Client: A tyrosine sits on a loop of my target, the host attachment protein from Algoriphagus, beside the strands and helix where a nanobody is modelled.

The target sequence is: METKENKKLGVWMDQSHAFLISCENHQASLLEEVESPVESMVRYPGETDSKIRVGSTHAASNNEIKTNHIHQEQVKRYFSLLEDKLAGYDEILLSGPGVLKTQFLKQISSNKAFSKVKVHTVDADKMTSNQLLAFVKNHFS

The starting nanobody is: EVQLVESGGGLVQTGDSLRLSCAASGSGVRVFRAAWFRQAPGKQRELVARVGANGGTEYADFAKVRFTISRDTAKQTVYLQMSSLRPEDTAVYYCAVGNLFDPYWGQGTQVTVSS

The predicted pose of the binder on its target:
Amino acid sequence: METKENKKLGVWMDQSHAFLISCENHQASLLEEVESPVESMVRYPGETDSKIRVGSTHAASNNEIKTNHIHQEQVKRYFSLLEDKLAGYDEILLSGPGVLKTQFLKQISSNKAFSKVKVHTVDADKMTSNQLLAFVKNHFS
Amino acid sequence: EVQLVESGGGLVQTGDSLRLSCAASGSGVRVFRAAWFRQAPGKQRELVARVGANGGTEYADFAKVRFTISRDTAKQTVYLQMSSLRPEDTAVYYCAVGNLFDPYWGQGTQVTVSS
């Protein structure tokens, strides 16, 4: 009887993106990037900031309440996108800063499709791209 | 390493259209996030358009109507379709591609729009 190969996925996530990193045969590589609807698109170095931030600091009360509600709905959409991408893996590393990965873990733990999936969580701040690939590789080695 | 090669620039006349291309190559490169920037002589580099990993786009006000950013992930190529070109669009146009946390930049392609 042939041994079934174990499908492994590393995920690094924050409020802006999730990086899905495959790990096969001692190699980690970027499989996919999922951009979060929670925040604006990532800015590039050298991008000119032409907006004045006066409104955001002075209109905090009502806009903050609406922003928090929109934020919660966008987080749910973000998690649903990620959940769809994780289907079919046997072992998942969830990493990233803060509590977002723990909130996501709660969502997938209630999903029977993930009941037999090994999920590990590790705190990981932003790092270099090579460090992230090595981090995922080393976790599954 | 990741290499970005812009092409499609040149000298054109007011009202013309031009399509810029940015081909990404290199081991492990995936073109998910991309942008076009431009820099005219003596001015700061400014965003023209960008496309996010989920396909959403954002345009500078001057580009909203006249320019379209797109990408072909199979070819690892980013495009900027420019229409109704004006002399003030004269600049070096730079492609930027996000790969994980690292941005990569092309060398730039000159677009010159004559009256």
């Amino acid at each position: 009887m042939e041994t079934k190969e174990n499908k492994k996925l590393g995920v690094w996530m924050d409020q802006s993106h999730a990086f899905l990193i495959s790990c096969e045969n001692h190699q980690a590589s970027l499989l996919e990037e999922v951009e979060s609807p929670v925040e604006s698109m990532v800015r590039y170095p050298g991008e000119t900031d032409s907006k004045i931030r006066v409104g955001s600091t002075h209109a905090a009360s009502n806009n903050e309440i609406k922003t928090n509600h929109i934020h919660q709905e966008q987080v749910k959409r973000y998690f649903s996108l990620l959940e769809d991408k994780l289907a079919g893996y046997d072992e998942i590393l969830l990493s990233g800063p803060g509590v977002l990965k723990t909130q996501f873990l709660k969502q997938i733990s209630s999903n029977k499709a993930f009941s037999k999936v090994k999920v590990h969580t590790v705190d990981a701040d932003k790092m270099t791209s090579n460090q992230l690939l090595a981090f995922v590789k080393n976790h599954f080695s | 390493e990741v290499q970005l090669v812009e092409s499609g620039g040149g000298l054109v006349q007011t009202g013309d259209s031009l399509r810029l291309s940015c081909a990404a190559s290199g081991s492990g490169v995936r073109v998910f996030r991309a942008a076009w920037f431009r820099q005219a002589p003596g001015k700061q580099r400014e965003l023209v358009a960008r496309v996010g990993a989920n396909g959403g786009t954002e345009y500078a006000d001057f580009a909203k109507v006249r320019f379209t950013i797109s990408r072909d992930t199979a070819k690892q190529t980013v495009y900027l379709q420019m229409s109704s070109l004006r002399p003030e669009d004269t600049a070096v146009y730079y492609c930027a591609v996000g790969n994980l946390f690292d941005p990569y930049w092309g060398q730039g392609t000159q677009v010159t729009v004559s009256s």

Consultant: That is the target's Y44, numbering sequentially along each chain rather than by an antibody scheme. Every structure and binding outcome here is a model's prediction, with no assay behind it. Each step is compared with the parent sequence, the best design so far.

Client: What about L to I at position 100 with P to E at position 103? Binder L100 rests against target F19, L30, S129 and L133, and binder P103 against target P45.

Consultant: Predicted affinity decreases, so the parent sequence stays. The variant cannot be placed reliably, which leaves the cause unclear.

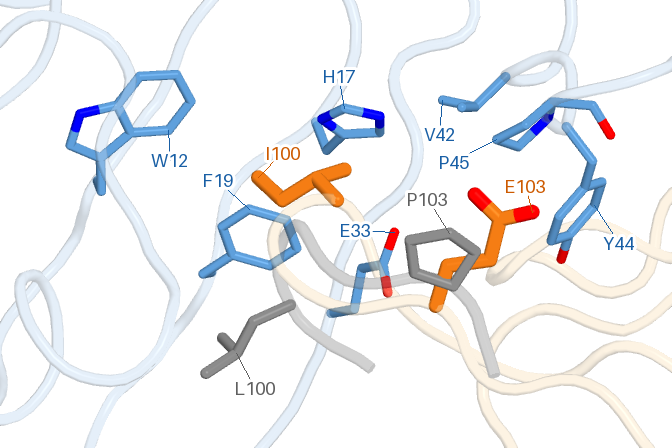
L to I at position 100 and P to E at position 103, overlaid on the earlier pose, with old side chains gray, new ones orange and target residues, including F19 and P45, blue. Throughout, dashed lines are the polar contacts of just the one model drawn; some don't hold up in repeat predictions, and the text doesn't count them.

Client: Take A to M at position 96 and D to E at position 102. The alanine touches target Y44, and the aspartate hydrogen-bonds to target S129.

Consultant: This outperforms in silico and becomes the parent sequence. The binder shifts, giving up the contacts its R33, A34 and A35 made with target Y44, and the methionine only grazes target E47. The longer glutamate reaches both side chain and backbone of target S129, a plausible gain, though neither change is tested alone.

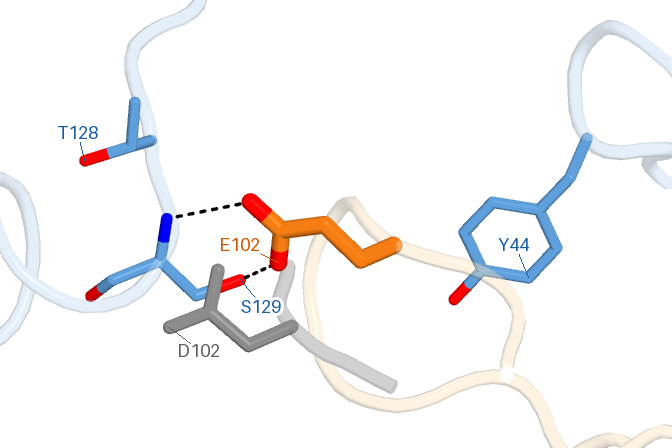
D to E at position 102, with target Y44, T128 and S129.

Client: And N to Y at position 99? The asparagine just brushes target L30 and S129.

Consultant: Predicted affinity increases sharply, and the tyrosine is carried forward. Its ring lies on target L30 while its backbone hydrogen-bonds to target S129. The pose adjusts, bringing binder R50 against target Y44 and binder P103 against target P45. The ring probably covers a greasy surface that asparagine left open.

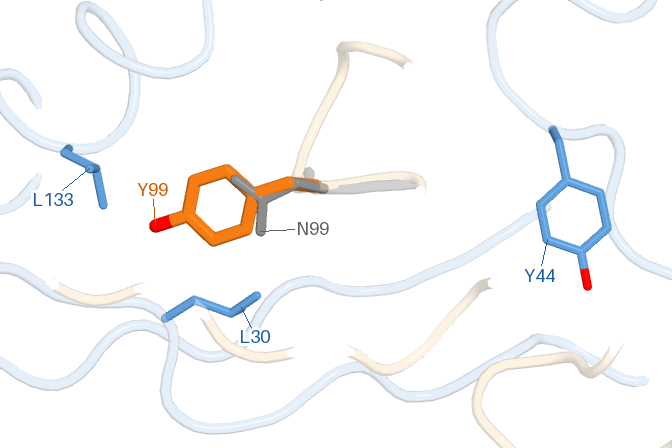
N to Y at position 99, with target L30, Y44 and L133.

Client: How about G to R at position 52 with E to L at position 58? The glycine's backbone hydrogen-bonds to target Y44, and the glutamate skims target M41 and V54.

Consultant: Predicted affinity is about level, so neither is kept. Arginine forms a salt bridge with target E35, while leucine hardly reaches target E47. The bond to target Y44 goes, as does packing by binder R50 and N54, so gains and losses may cancel.

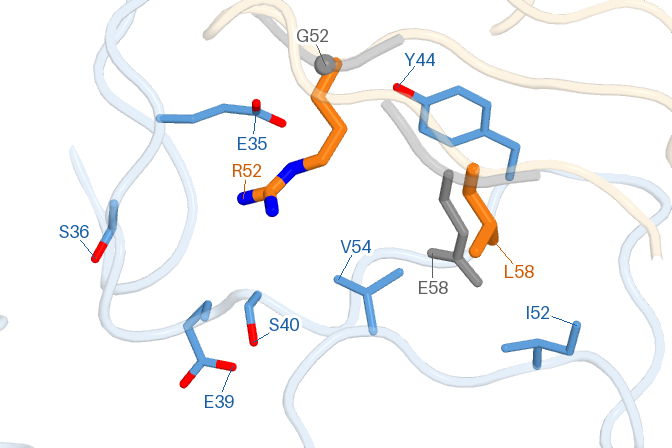
G to R at position 52 and E to L at position 58, with target E35, Y44 and V54.

Client: Consider N to Y at position 54 and Y to F at position 99. The asparagine shares hydrogen bonds with target E35, and the tyrosine touches target L30 and S129.

Consultant: The variant is much less likely to bind, by the model, and is dropped. Phenylalanine keeps the old contacts and adds target L133. The new tyrosine lies against target V34 and E35, but its backbone no longer bonds to E35. That loss or the missing hydroxyl at binder position 99 could matter, but the contacts hardly explain so large a fall.

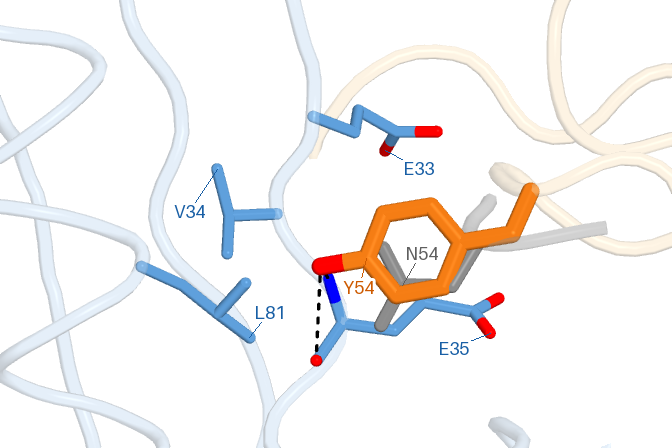
N to Y at position 54, with target E33, V34 and E35.

Client: What of R to N at position 50 and N to K at position 54? The arginine touches target M41, V42 and Y44 and pairs with target E47. The asparagine bonds to target E35.

Consultant: They underperform badly in silico, so the parent sequence stands. The pose moves, and the new asparagine finds no lasting partner, while lysine retains part of the hold on target E35. A short neutral side chain cannot replace arginine's salt bridge, which is the likelier cost.

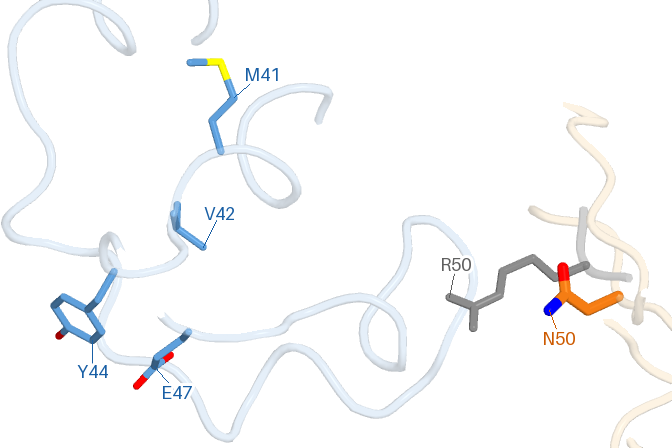
R to N at position 50, with target M41, V42, Y44 and E47.

Client: Suppose E to D at position 58 comes with P to V at position 103. The glutamate skims target M41 and V54, and the proline sits on target P45.

Consultant: Predicted affinity barely moves, and neither is adopted. Aspartate has no stable contact, and binder R50 leaves target M41. Valine still meets target P45, suggesting that another small nonpolar side chain can serve there.

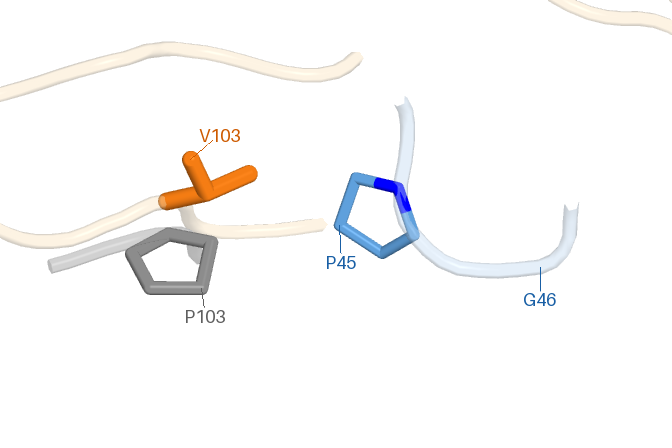
P to V at position 103, with target P45 and G46.

Client: What happens with R to Y at position 33 and A to N at position 53? The arginine touches target Y44 and forms a salt bridge with target E33. The alanine touches target E33 and bonds through its backbone to target E35.

Consultant: Predicted affinity decreases steeply, and both are discarded. Asparagine keeps the alanine's contacts, but tyrosine turns to target R43, Y44 and E47. The binder shifts, and its R30, F32 and R50 lose packing. Removing the positive charge facing target E33 may be what unsettles it.

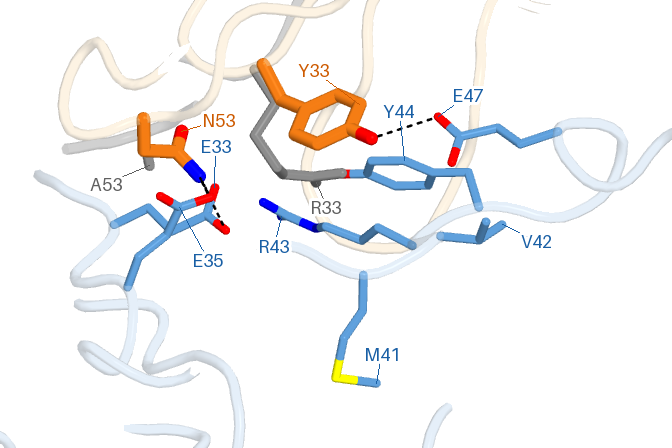
R to Y at position 33 and A to N at position 53, with target E33, E35, R43, Y44 and E47.

Client: And F to E at position 101 with E to I at position 102? The phenylalanine nestles among target W12, F19, K126, M127 and L132, and the glutamate bonds to target S129.

Consultant: By the model, this is far less likely to bind, so the parent sequence remains. No trustworthy pose emerges. Presumably a charge suits that largely hydrophobic pocket poorly, and isoleucine's side chain cannot hydrogen-bond to the serine.

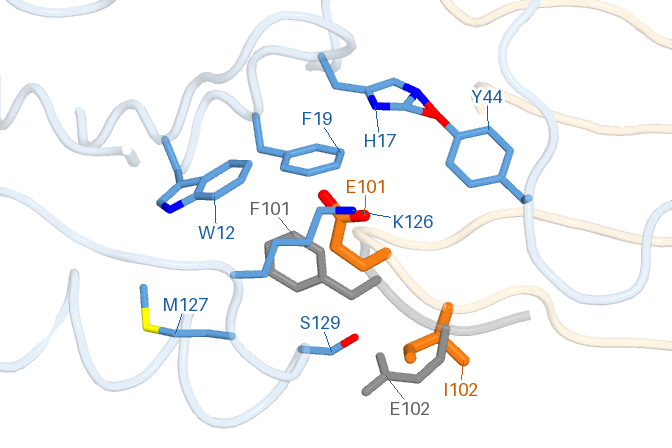
F to E at position 101 and E to I at position 102, with target W12, F19, M127 and S129.

Client: How do F to K at position 32 and G to L at position 52 fare? The ring spans target L30 through E33, and the glycine's backbone bonds to target Y44.

Consultant: The pair underperforms heavily in silico and is set aside. In a shifted pose, lysine touches only target E33, and leucine merely grazes target E35. Lysine probably cannot cover the strand as a flat ring does, and leucine loses the glycine's bond with no salt bridge in return.

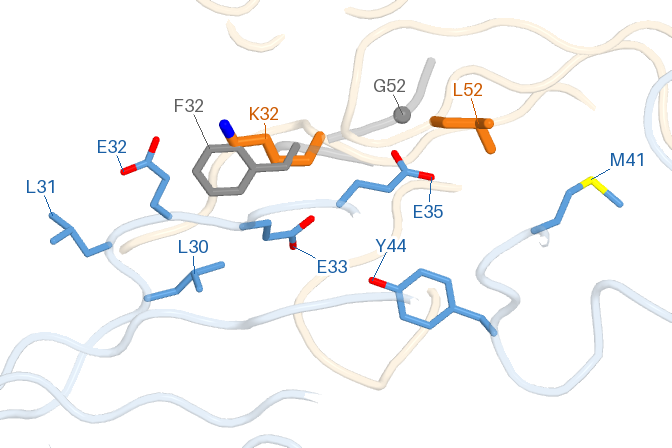
F to K at position 32 and G to L at position 52, with target L30, E33, E35 and Y44.

Client: Take M to A at position 96 and G to P at position 98. In the parent sequence, the methionine leans on target Y44, and the glycine has no regular partner.

Consultant: Predicted affinity decreases greatly, so neither stays. Neither new residue holds the target, and binder R30 and R50 lose some packing. Alanine seems too short to reach target Y44 in this pose, and proline may distort CDR3.

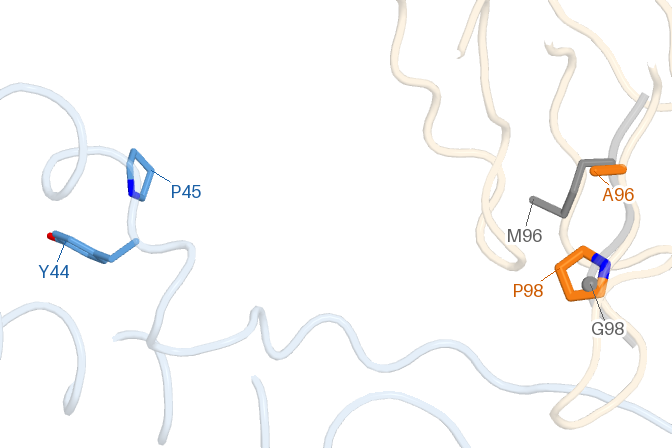
M to A at position 96 and G to P at position 98, with target Y44 and P45.

Client: What about R to E at position 30 with L to I at position 100? The arginine lies on target L30 and bonds to the backbone of target L31. The leucine touches target F19, L30, S129 and L133.

Consultant: In silico, this underperforms by a wide margin and is dropped. Glutamate loses hold of the target, while isoleucine keeps the leucine's partners and adds a backbone bond to target Y44. Charge reversal near an acidic strand is suspect, but isoleucine has appeared only in losing variants and cannot be cleared.

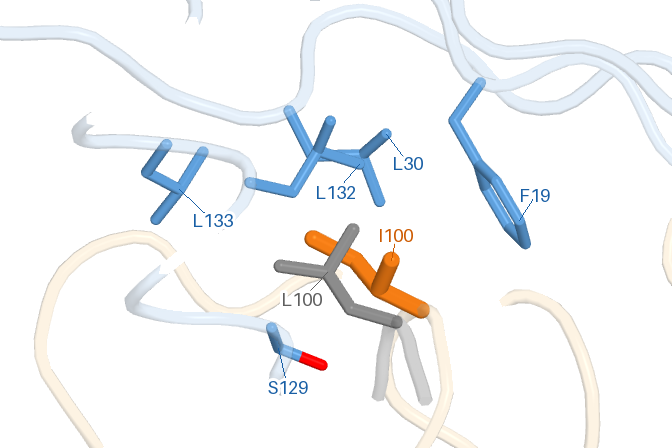
L to I at position 100, with target F19, L30, S129 and L133.

Client: Consider G to R at position 52 and G to V at position 98. The first glycine bonds to target Y44, and the second has no lasting contact.

Consultant: This is more likely to bind, by the model, and becomes the parent sequence. Arginine again pairs with target E35, and valine settles against target P45, although binder R50 leaves target M41. Since the same arginine brought no net gain earlier, valine's nonpolar contact may tip the balance, but it is not tested alone.

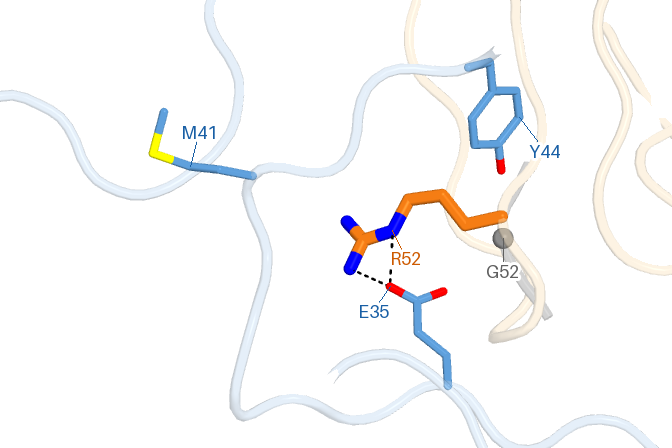
G to R at position 52, with target E35, M41 and Y44.

Client: And Y to L at position 99 with F to Y at position 101? The tyrosine covers target L30, the phenylalanine fills the pocket by target W12, and both backbones bond to target S129.

Consultant: Predicted affinity decreases markedly, so the parent sequence holds. Leucine misses target L30, the new tyrosine loses target M127 and L132, and both backbone bonds vanish. Perhaps the pocket cannot accommodate a hydroxyl, though losing the ring at binder position 99 may matter as much.

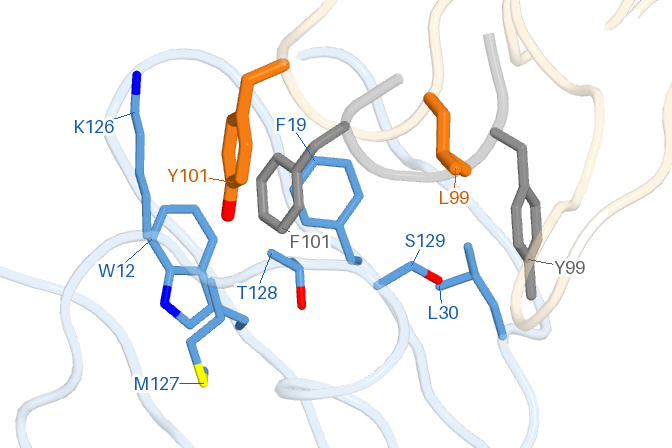
Y to L at position 99 and F to Y at position 101, with target W12, F19, L30, M127 and S129.

Client: What does E to D at position 58 do alone? The glutamate now has no consistent target contact.

Consultant: Predicted affinity is essentially unchanged, and the parent sequence is retained. Aspartate just brushes target I52 and V54, suggesting a peripheral position.

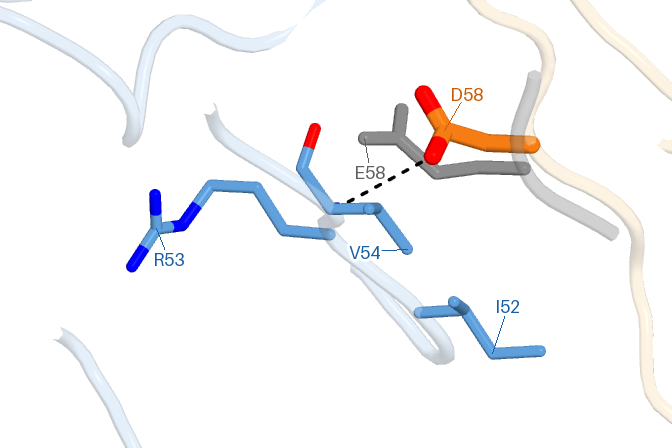
E to D at position 58, with target I52, R53 and V54.

Client: Which design comes out best?

Consultant: The one carrying R52, M96, V98, Y99 and E102. It far outperforms the start in silico, with a confidently modelled interface.

Its sequence is: EVQLVESGGGLVQTGDSLRLSCAASGSGVRVFRAAWFRQAPGKQRELVARVRANGGTEYADFAKVRFTISRDTAKQTVYLQMSSLRPEDTAVYYCMVVYLFEPYWGQGTQVTVSS

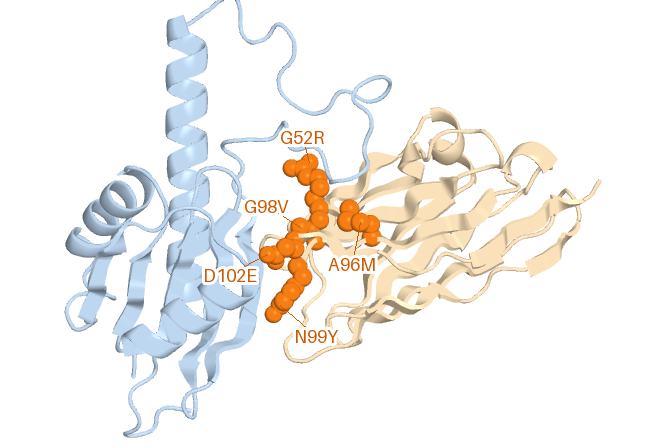
The final complex, with the target pale blue, the binder pale orange and side chains that differ from the start as orange spheres.

Client: So what does this target want?

Consultant: The predictions favor a largely hydrophobic CDR3: binder Y99 and L100 over target L30, F101 in the pocket by target W12 and F19, and E102 bonding to target S129. Binder M96 suits target Y44, and small nonpolar residues at binder positions 98 and 103 suit target P45.

They also favor arginines at binder positions 33, 50 and 52, facing target E33, E47 and E35 respectively, with binder R30, F32 and N54 along the same strand as E33. Binder position 58 appears tolerant. Most changes came in pairs, so individual credit is uncertain, but the predictions argue against removing the arginines at binder positions 30, 33 and 50, polar groups at 101, proline at 98, and giving up the rings at 32 and 99.